# Side-chain changes in a minibinder against thiamine diphosphokinase

The target is thiamine diphosphokinase from Lactobacillaceae.

Target sequence: MEANILVGGPKQFWPANFEQLATKHAQDFIWVGADQGAVALCELGISPNLAIGDFDSASSRDQFLVQVRAQKIIAARSEKDYTDTQLAVLMTEKYFPQVDKINIYGATGGRLDHLLANIFLVLGPEFEHLAAKVRLFDCQNSVSFYLPGEYQLLKEAQMTYLAFIPLTAVKDLSLFNTKYRLAKAKFNRPISLASNEFMEEKAHFAFSEGIVCVIQSRD

Starting binder sequence: MPRKRMDRRERRENRRKSREAYKLAKKLNKKGKLDGGDKEFLELLKKKFVNQSNEQLDRVMKFFEKKLQ

All structures and outcomes described here are computed predictions, plausible but untested by experiment.

## Binder helix 3 and the target's helix-to-loop junction

Step 1 makes the change Gln56Leu in helix 3 of the starting binder, which serves as the template until a variant outperforms it. Gln56 hydrogen-bonds to the backbone of target Val68, Arg69 and Ala70, and rests against Ala70 and Gln71. The variant is a far poorer predicted binder and is set aside. It has no reliable placement on the target, probably because leucine, though similar in size, lacks the amide that engages the backbone where the target helix ends.

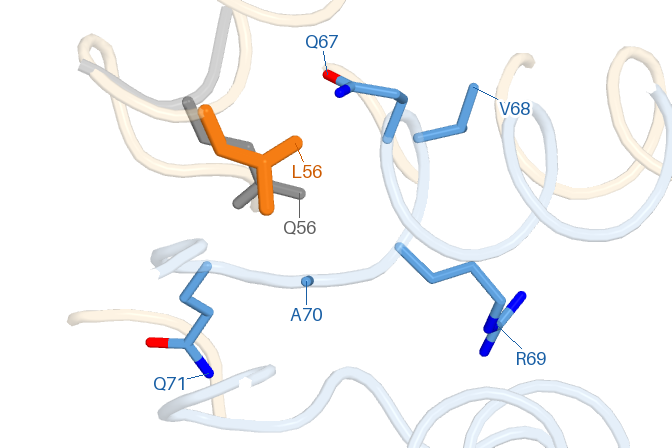
Gln56Leu overlaid on the template pose near target Val68, Arg69, Ala70 and Gln71, with the old side chain gray, the new one orange and target residues blue. The close-ups each come from a single predicted structure, whose polar contacts are dashed; the description keeps to bonds found in a majority of the models.

Step 2 introduces Arg59His, about one turn along the same helix. Arg59 hydrogen-bonds to the backbone of target Gln67, Ala70 and Gln71 and to the Gln67 side chain, and lies against Ile73. This change is expected to reduce affinity sharply. No dependable complex emerges, and histidine is likely too short to span the groups that arginine reaches.

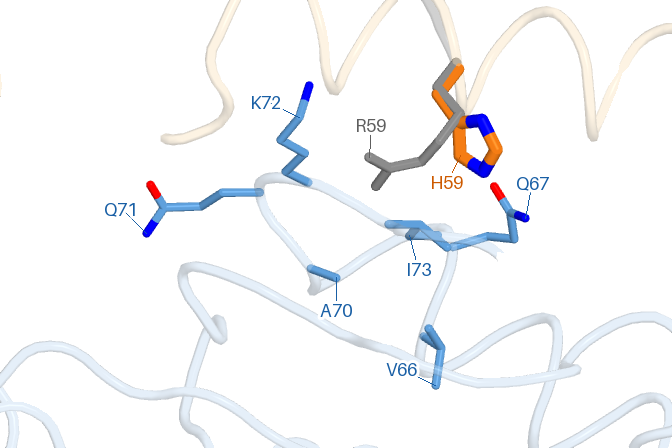
Arg59His overlaid on the template pose, with target Gln67, Ala70, Gln71 and Ile73.

Step 3 combines Glu55Arg and Phe63Tyr, both in helix 3. Glu55 forms a salt bridge with target Lys72, while binder Phe63 sits against target Gln63, Phe64 and Gln67. The pair comes out far behind in the prediction, with an uncertain binding mode. Arginine may repel Lys72, and the tyrosine hydroxyl may be hard to accommodate, but the two effects cannot be separated.

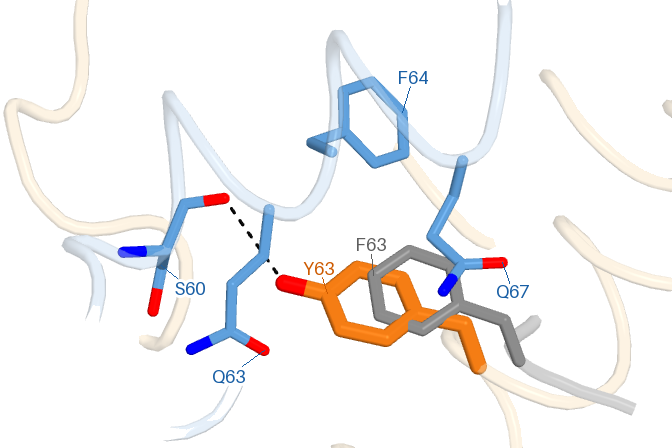
Phe63Tyr beside target Ser60, Gln63, Phe64 and Gln67.

In step 4, Arg59Tyr puts a phenol ring in place of the arginine that links target Gln67 to the Ala70–Gln71 loop. It is expected to hurt greatly. The new contacts cannot be assigned, but a hydroxyl on a rigid ring is presumably a poor substitute for a flexible side chain that donates hydrogen bonds in several directions.

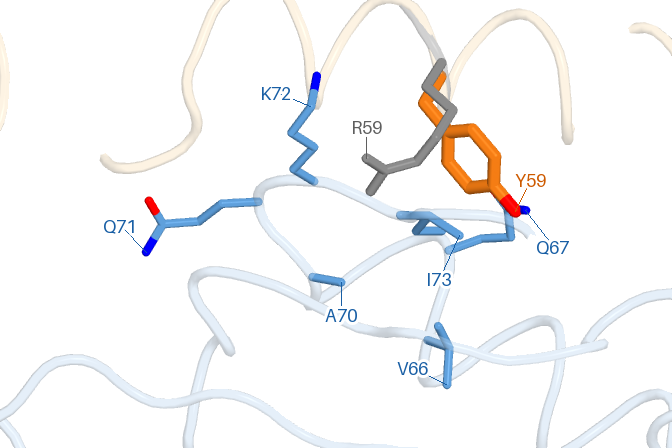
Arg59Tyr superimposed on the template pose near target Gln67, Ala70, Gln71 and Ile73.

Step 5, Arg59Glu, reverses the charge facing that same stretch of target backbone. The result is a poorer predicted binder, with no well-defined position on the target. A carboxylate cannot donate hydrogen bonds to backbone carbonyls, which probably accounts for the loss.

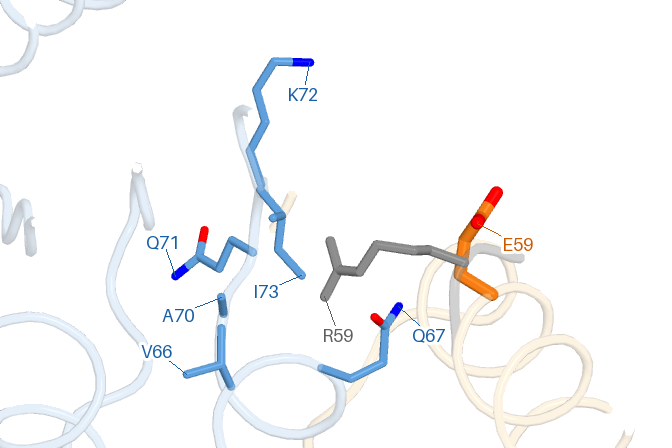
Arg59Glu with target Gln67, Ala70, Gln71, Lys72 and Ile73.

Step 6 tests Arg59Phe, placing a nonpolar ring where arginine meets target Ile73 and the adjoining loop. In the prediction it falls far behind the template. The complex is poorly defined, suggesting that any packing against Ile73 cannot make up for the missing hydrogen bonds.

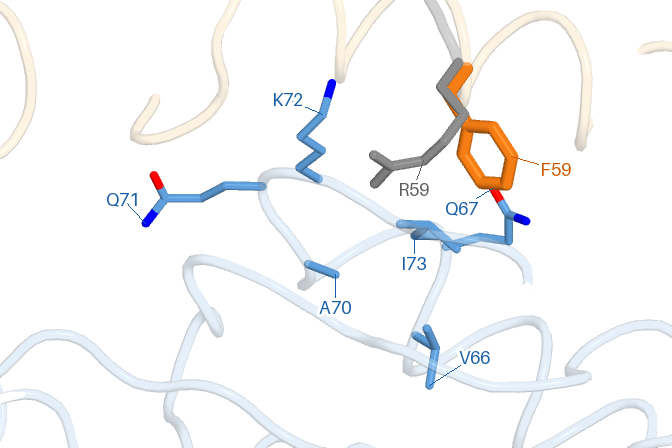
Arg59Phe overlaid on the template pose beside target Gln67, Gln71 and Ile73.

Step 7, Arg59Asp, substitutes a short acid for the arginine that reaches target Gln67, Ala70 and Gln71. It is expected to reduce affinity, and again the placement is unreliable. Aspartate probably lacks both the reach and the donor groups required. The two acids cost less than the ring-bearing replacements, a difference the contacts do not explain.

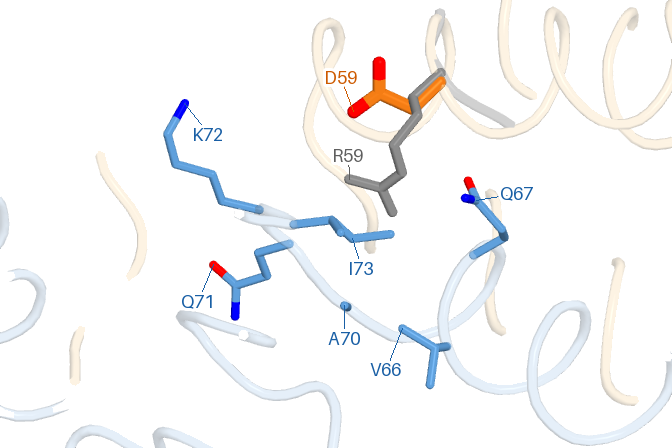
Arg59Asp superimposed on the template pose, with target Gln67, Ala70, Gln71 and Lys72.

Step 8 pairs Arg59Ile with Phe63Leu, putting aliphatic side chains in place of the backbone-binding arginine and the ring that touches target Gln63, Phe64 and Gln67. This variant is a much poorer predicted binder and yields no trustworthy complex. Losing arginine could be enough to explain this, so the effect of the smaller residue at position 63 is unknown. The starting design remains the template.

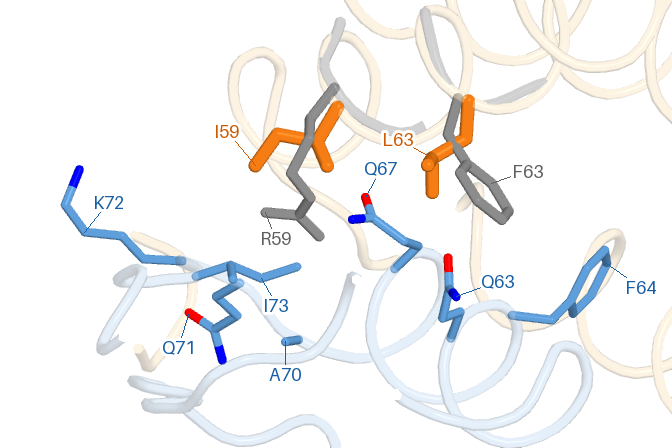
Arg59Ile and Phe63Leu overlaid on the template pose near target Gln63, Phe64, Gln67 and Ile73.

## Binder helix 2 and the connecting loop

Step 9 makes the change Asp38Ala in helix 2, where the aspartate has no consistent contact with the target. The variant comes out far ahead in the prediction and becomes the template. Ala38 has no lasting contact either, but binder Asp35 now meets target Phe64, while binder Phe49 leaves target Val68. The benefit therefore seems indirect. Alanine favors a helix much more than aspartate does, and may steady this segment beside the target.

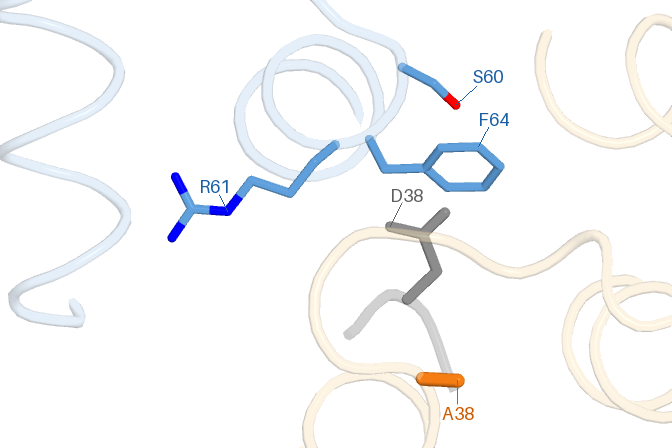
Asp38Ala near target Ser60, Arg61 and Phe64.

Step 10 combines Lys48Met, in the loop after helix 2, with Glu55Gln in helix 3. In this template Lys48 has no persistent partner, and Glu55 only grazes target Lys72. Together the changes are expected to hurt, and neither is kept. Met48 does settle against target Val68 and Arg69, but packing is lost between binder Asp35 and target Phe64, binder Phe41 and target Val68, and binder Arg59 and target Gln67. The new peripheral contact may come at the expense of the central fit, although removing the charge near Lys72 could also contribute.

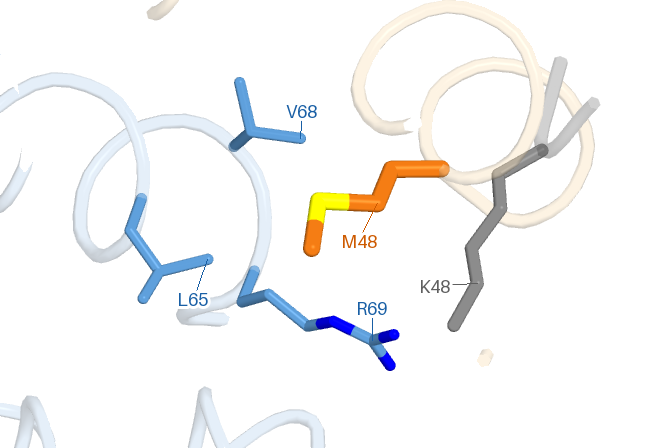
Lys48Met with target Leu65, Val68 and Arg69, the template binder being overlaid on the new pose.

Step 11 introduces Ala38Glu in helix 2 and Phe49Glu in the connecting loop. Neither outgoing residue makes regular contact with the target. The double variant is a better predicted binder, and both changes pass into the template. Glu38 lies against target Phe64, whereas Glu49 finds no steady partner.

The binder also shifts. Its Gln52 and Val60 reach target Val68 and its Met1 reaches target Ile30, while its Leu28 and Leu34 leave target Phe64 and its Asp35 leaves target Ser60. Glutamate is longer and more helix-compatible than aspartate, which may let it pack at position 38, and a polar residue may suit the disengaged position 49. Neither change can be credited alone.

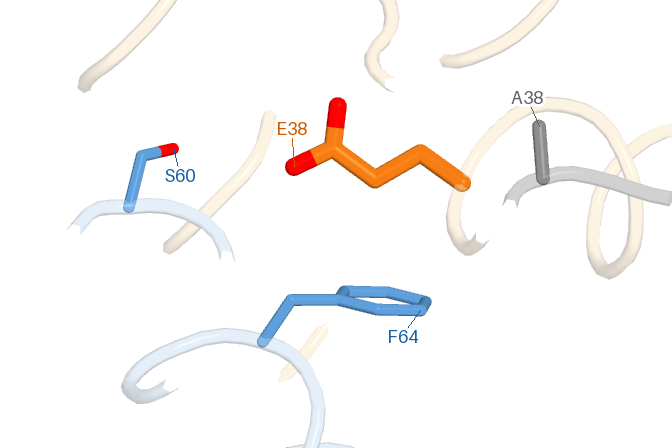
Ala38Glu beside target Ser60 and Phe64.

## The surface around target Phe64

In step 12, Glu38Arg reverses the charge of the binder residue now resting on target Phe64. A large reduction in affinity is expected, so Glu38 stays. The variant cannot be placed with any certainty. Arginine is comfortable in helices, so helix preference cannot be all that matters here. Its bulk, or its positive charge near target Arg61, is a likelier cause.

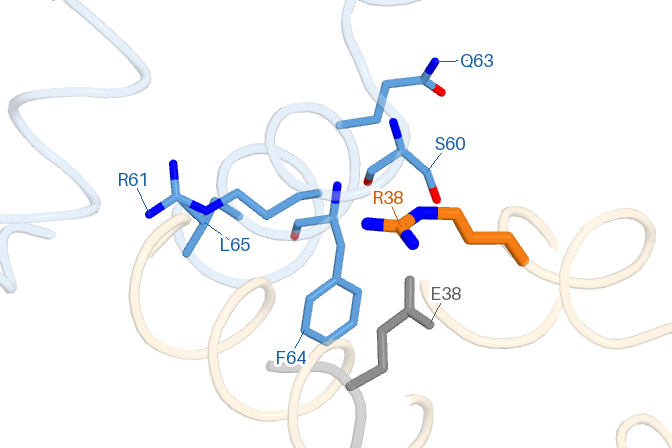
Glu38Arg overlaid on the template pose near target Ser60, Arg61 and Phe64.

Step 13 makes the changes Phe41Asp and Phe63Ile. Binder Phe41, in helix 2, covers target Phe64 and Val68, and binder Phe63 meets target Gln63 and Phe64 from helix 3. The prediction puts this variant far behind, and it is dropped. No convincing binding mode remains. Aspartate would bring a charge onto a hydrophobic patch, and isoleucine offers less surface than an aromatic ring, so either or both may be responsible.

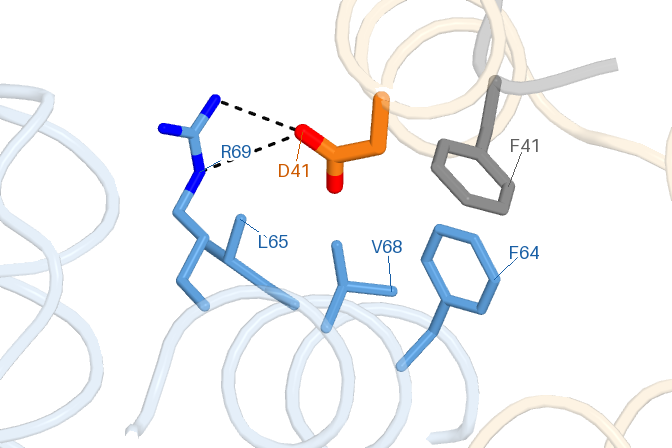
Phe41Asp with target Phe64, Leu65, Val68 and Arg69.

Step 14, Gly37Glu, adds a side chain in helix 2 where glycine only brushes target Phe64. The change is expected to enhance affinity and is carried forward. Glu37 extends across target Arg61, Phe64 and Leu65 and forms a salt bridge with Arg61. It seems well matched to this mixed surface, with methylene groups for the nonpolar residues and a carboxylate for the arginine. Replacing glycine may also stiffen the helix.

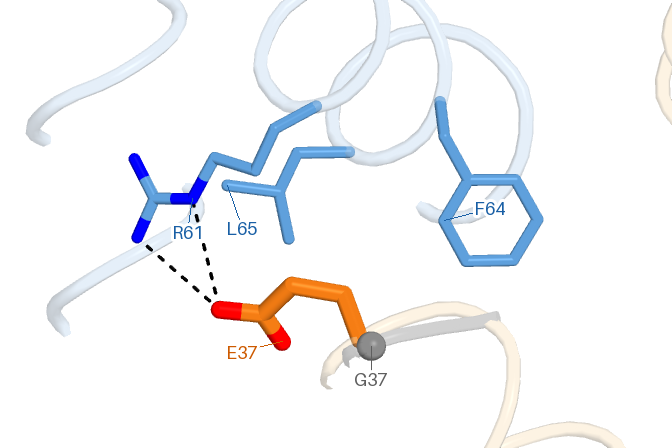
Gly37Glu beside target Arg61, Phe64 and Leu65.

## The binder N terminus and the polar flanks

Step 15 introduces Met1His at the binder's N terminus, where methionine leans on Ile30 in a target strand. The variant comes out about level in the prediction, and the template keeps Met1. His1 makes only glancing contact with target Met1, Gln27, Phe29 and Ile30, and binder Phe63 loses its packing against target Gln63. The terminal methionine's contact therefore appears to contribute little.

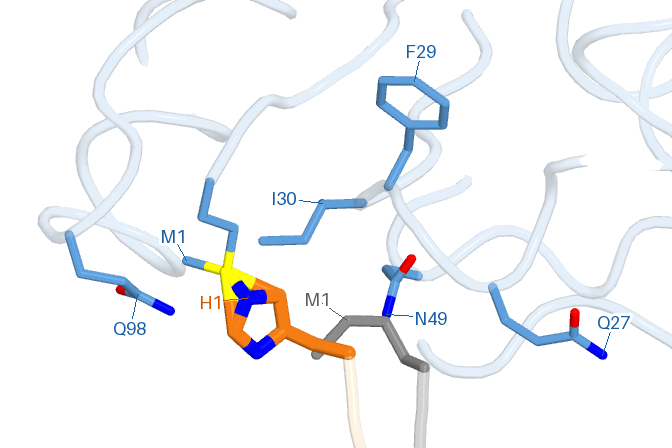
Met1His near target Met1, Gln27, Phe29 and Ile30.

Step 16 combines Glu37Tyr and Gln56Phe. Glu37 pairs with target Arg61 and touches Phe64 and Leu65, while Gln56 hydrogen-bonds to the backbone of target Arg69 and Ala70. The result is a far poorer predicted binder and is not retained. Its position on the target is unresolved. The rings can reproduce neither the salt bridge nor the amide's hydrogen bonds, and step 1 suggests that losing Gln56 could suffice, leaving the effect of Tyr37 uncertain.

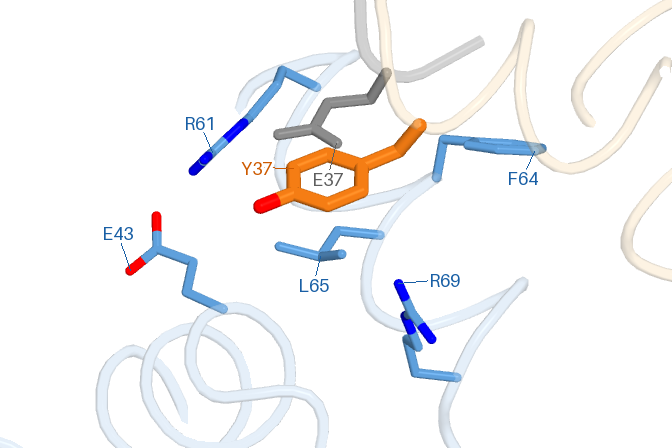
Glu37Tyr with target Arg61, Phe64 and Leu65.

## The interface as a whole

The highest-ranked design is the template from step 14, a far better predicted binder than the starting design. It differs from the start by Gly37Glu, Asp38Glu (by way of alanine) and Phe49Glu, and its interface is modelled with confidence.

Final binder sequence: MPRKRMDRRERRENRRKSREAYKLAKKLNKKGKLDGEEKEFLELLKKKEVNQSNEQLDRVMKFFEKKLQ

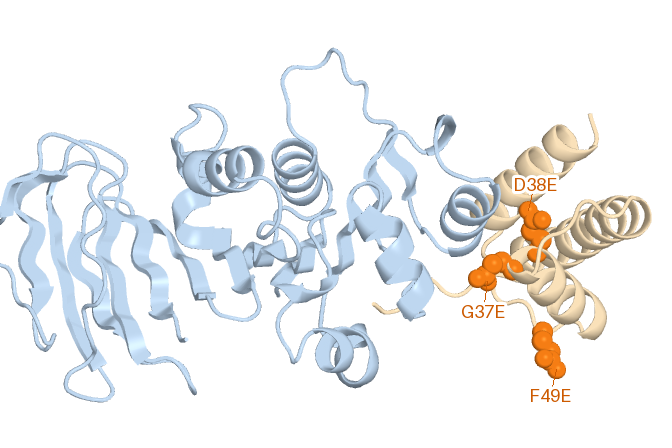
The whole final complex, with the target pale blue, the binder pale orange and the side chains that differ from the start as orange spheres.

The predictions favor a binder that surrounds target Phe64 and Val68 with nonpolar side chains, here binder Phe41, Val60, Phe63 and Phe64. Where the target helix runs into a loop, they favor hydrogen-bond donors long enough to reach its backbone. Binder Gln56 and Arg59 fill that role, joined by Gln52 at target Val68. On the other side of the hydrophobic patch, they favor glutamate at binder position 37, to pair with target Arg61, and alanine or glutamate at position 38, the latter tested together with Glu49. Binder position 1 accepts methionine or histidine about equally.

The predictions argue against aspartate or arginine at position 38, leucine at position 56, and rings or acids at position 59. Phe41, Glu55 and Phe63 are also best retained in the binder, although the evidence for each comes only from combined changes. Added packing at the rim is not expected to help if the central contacts loosen with it.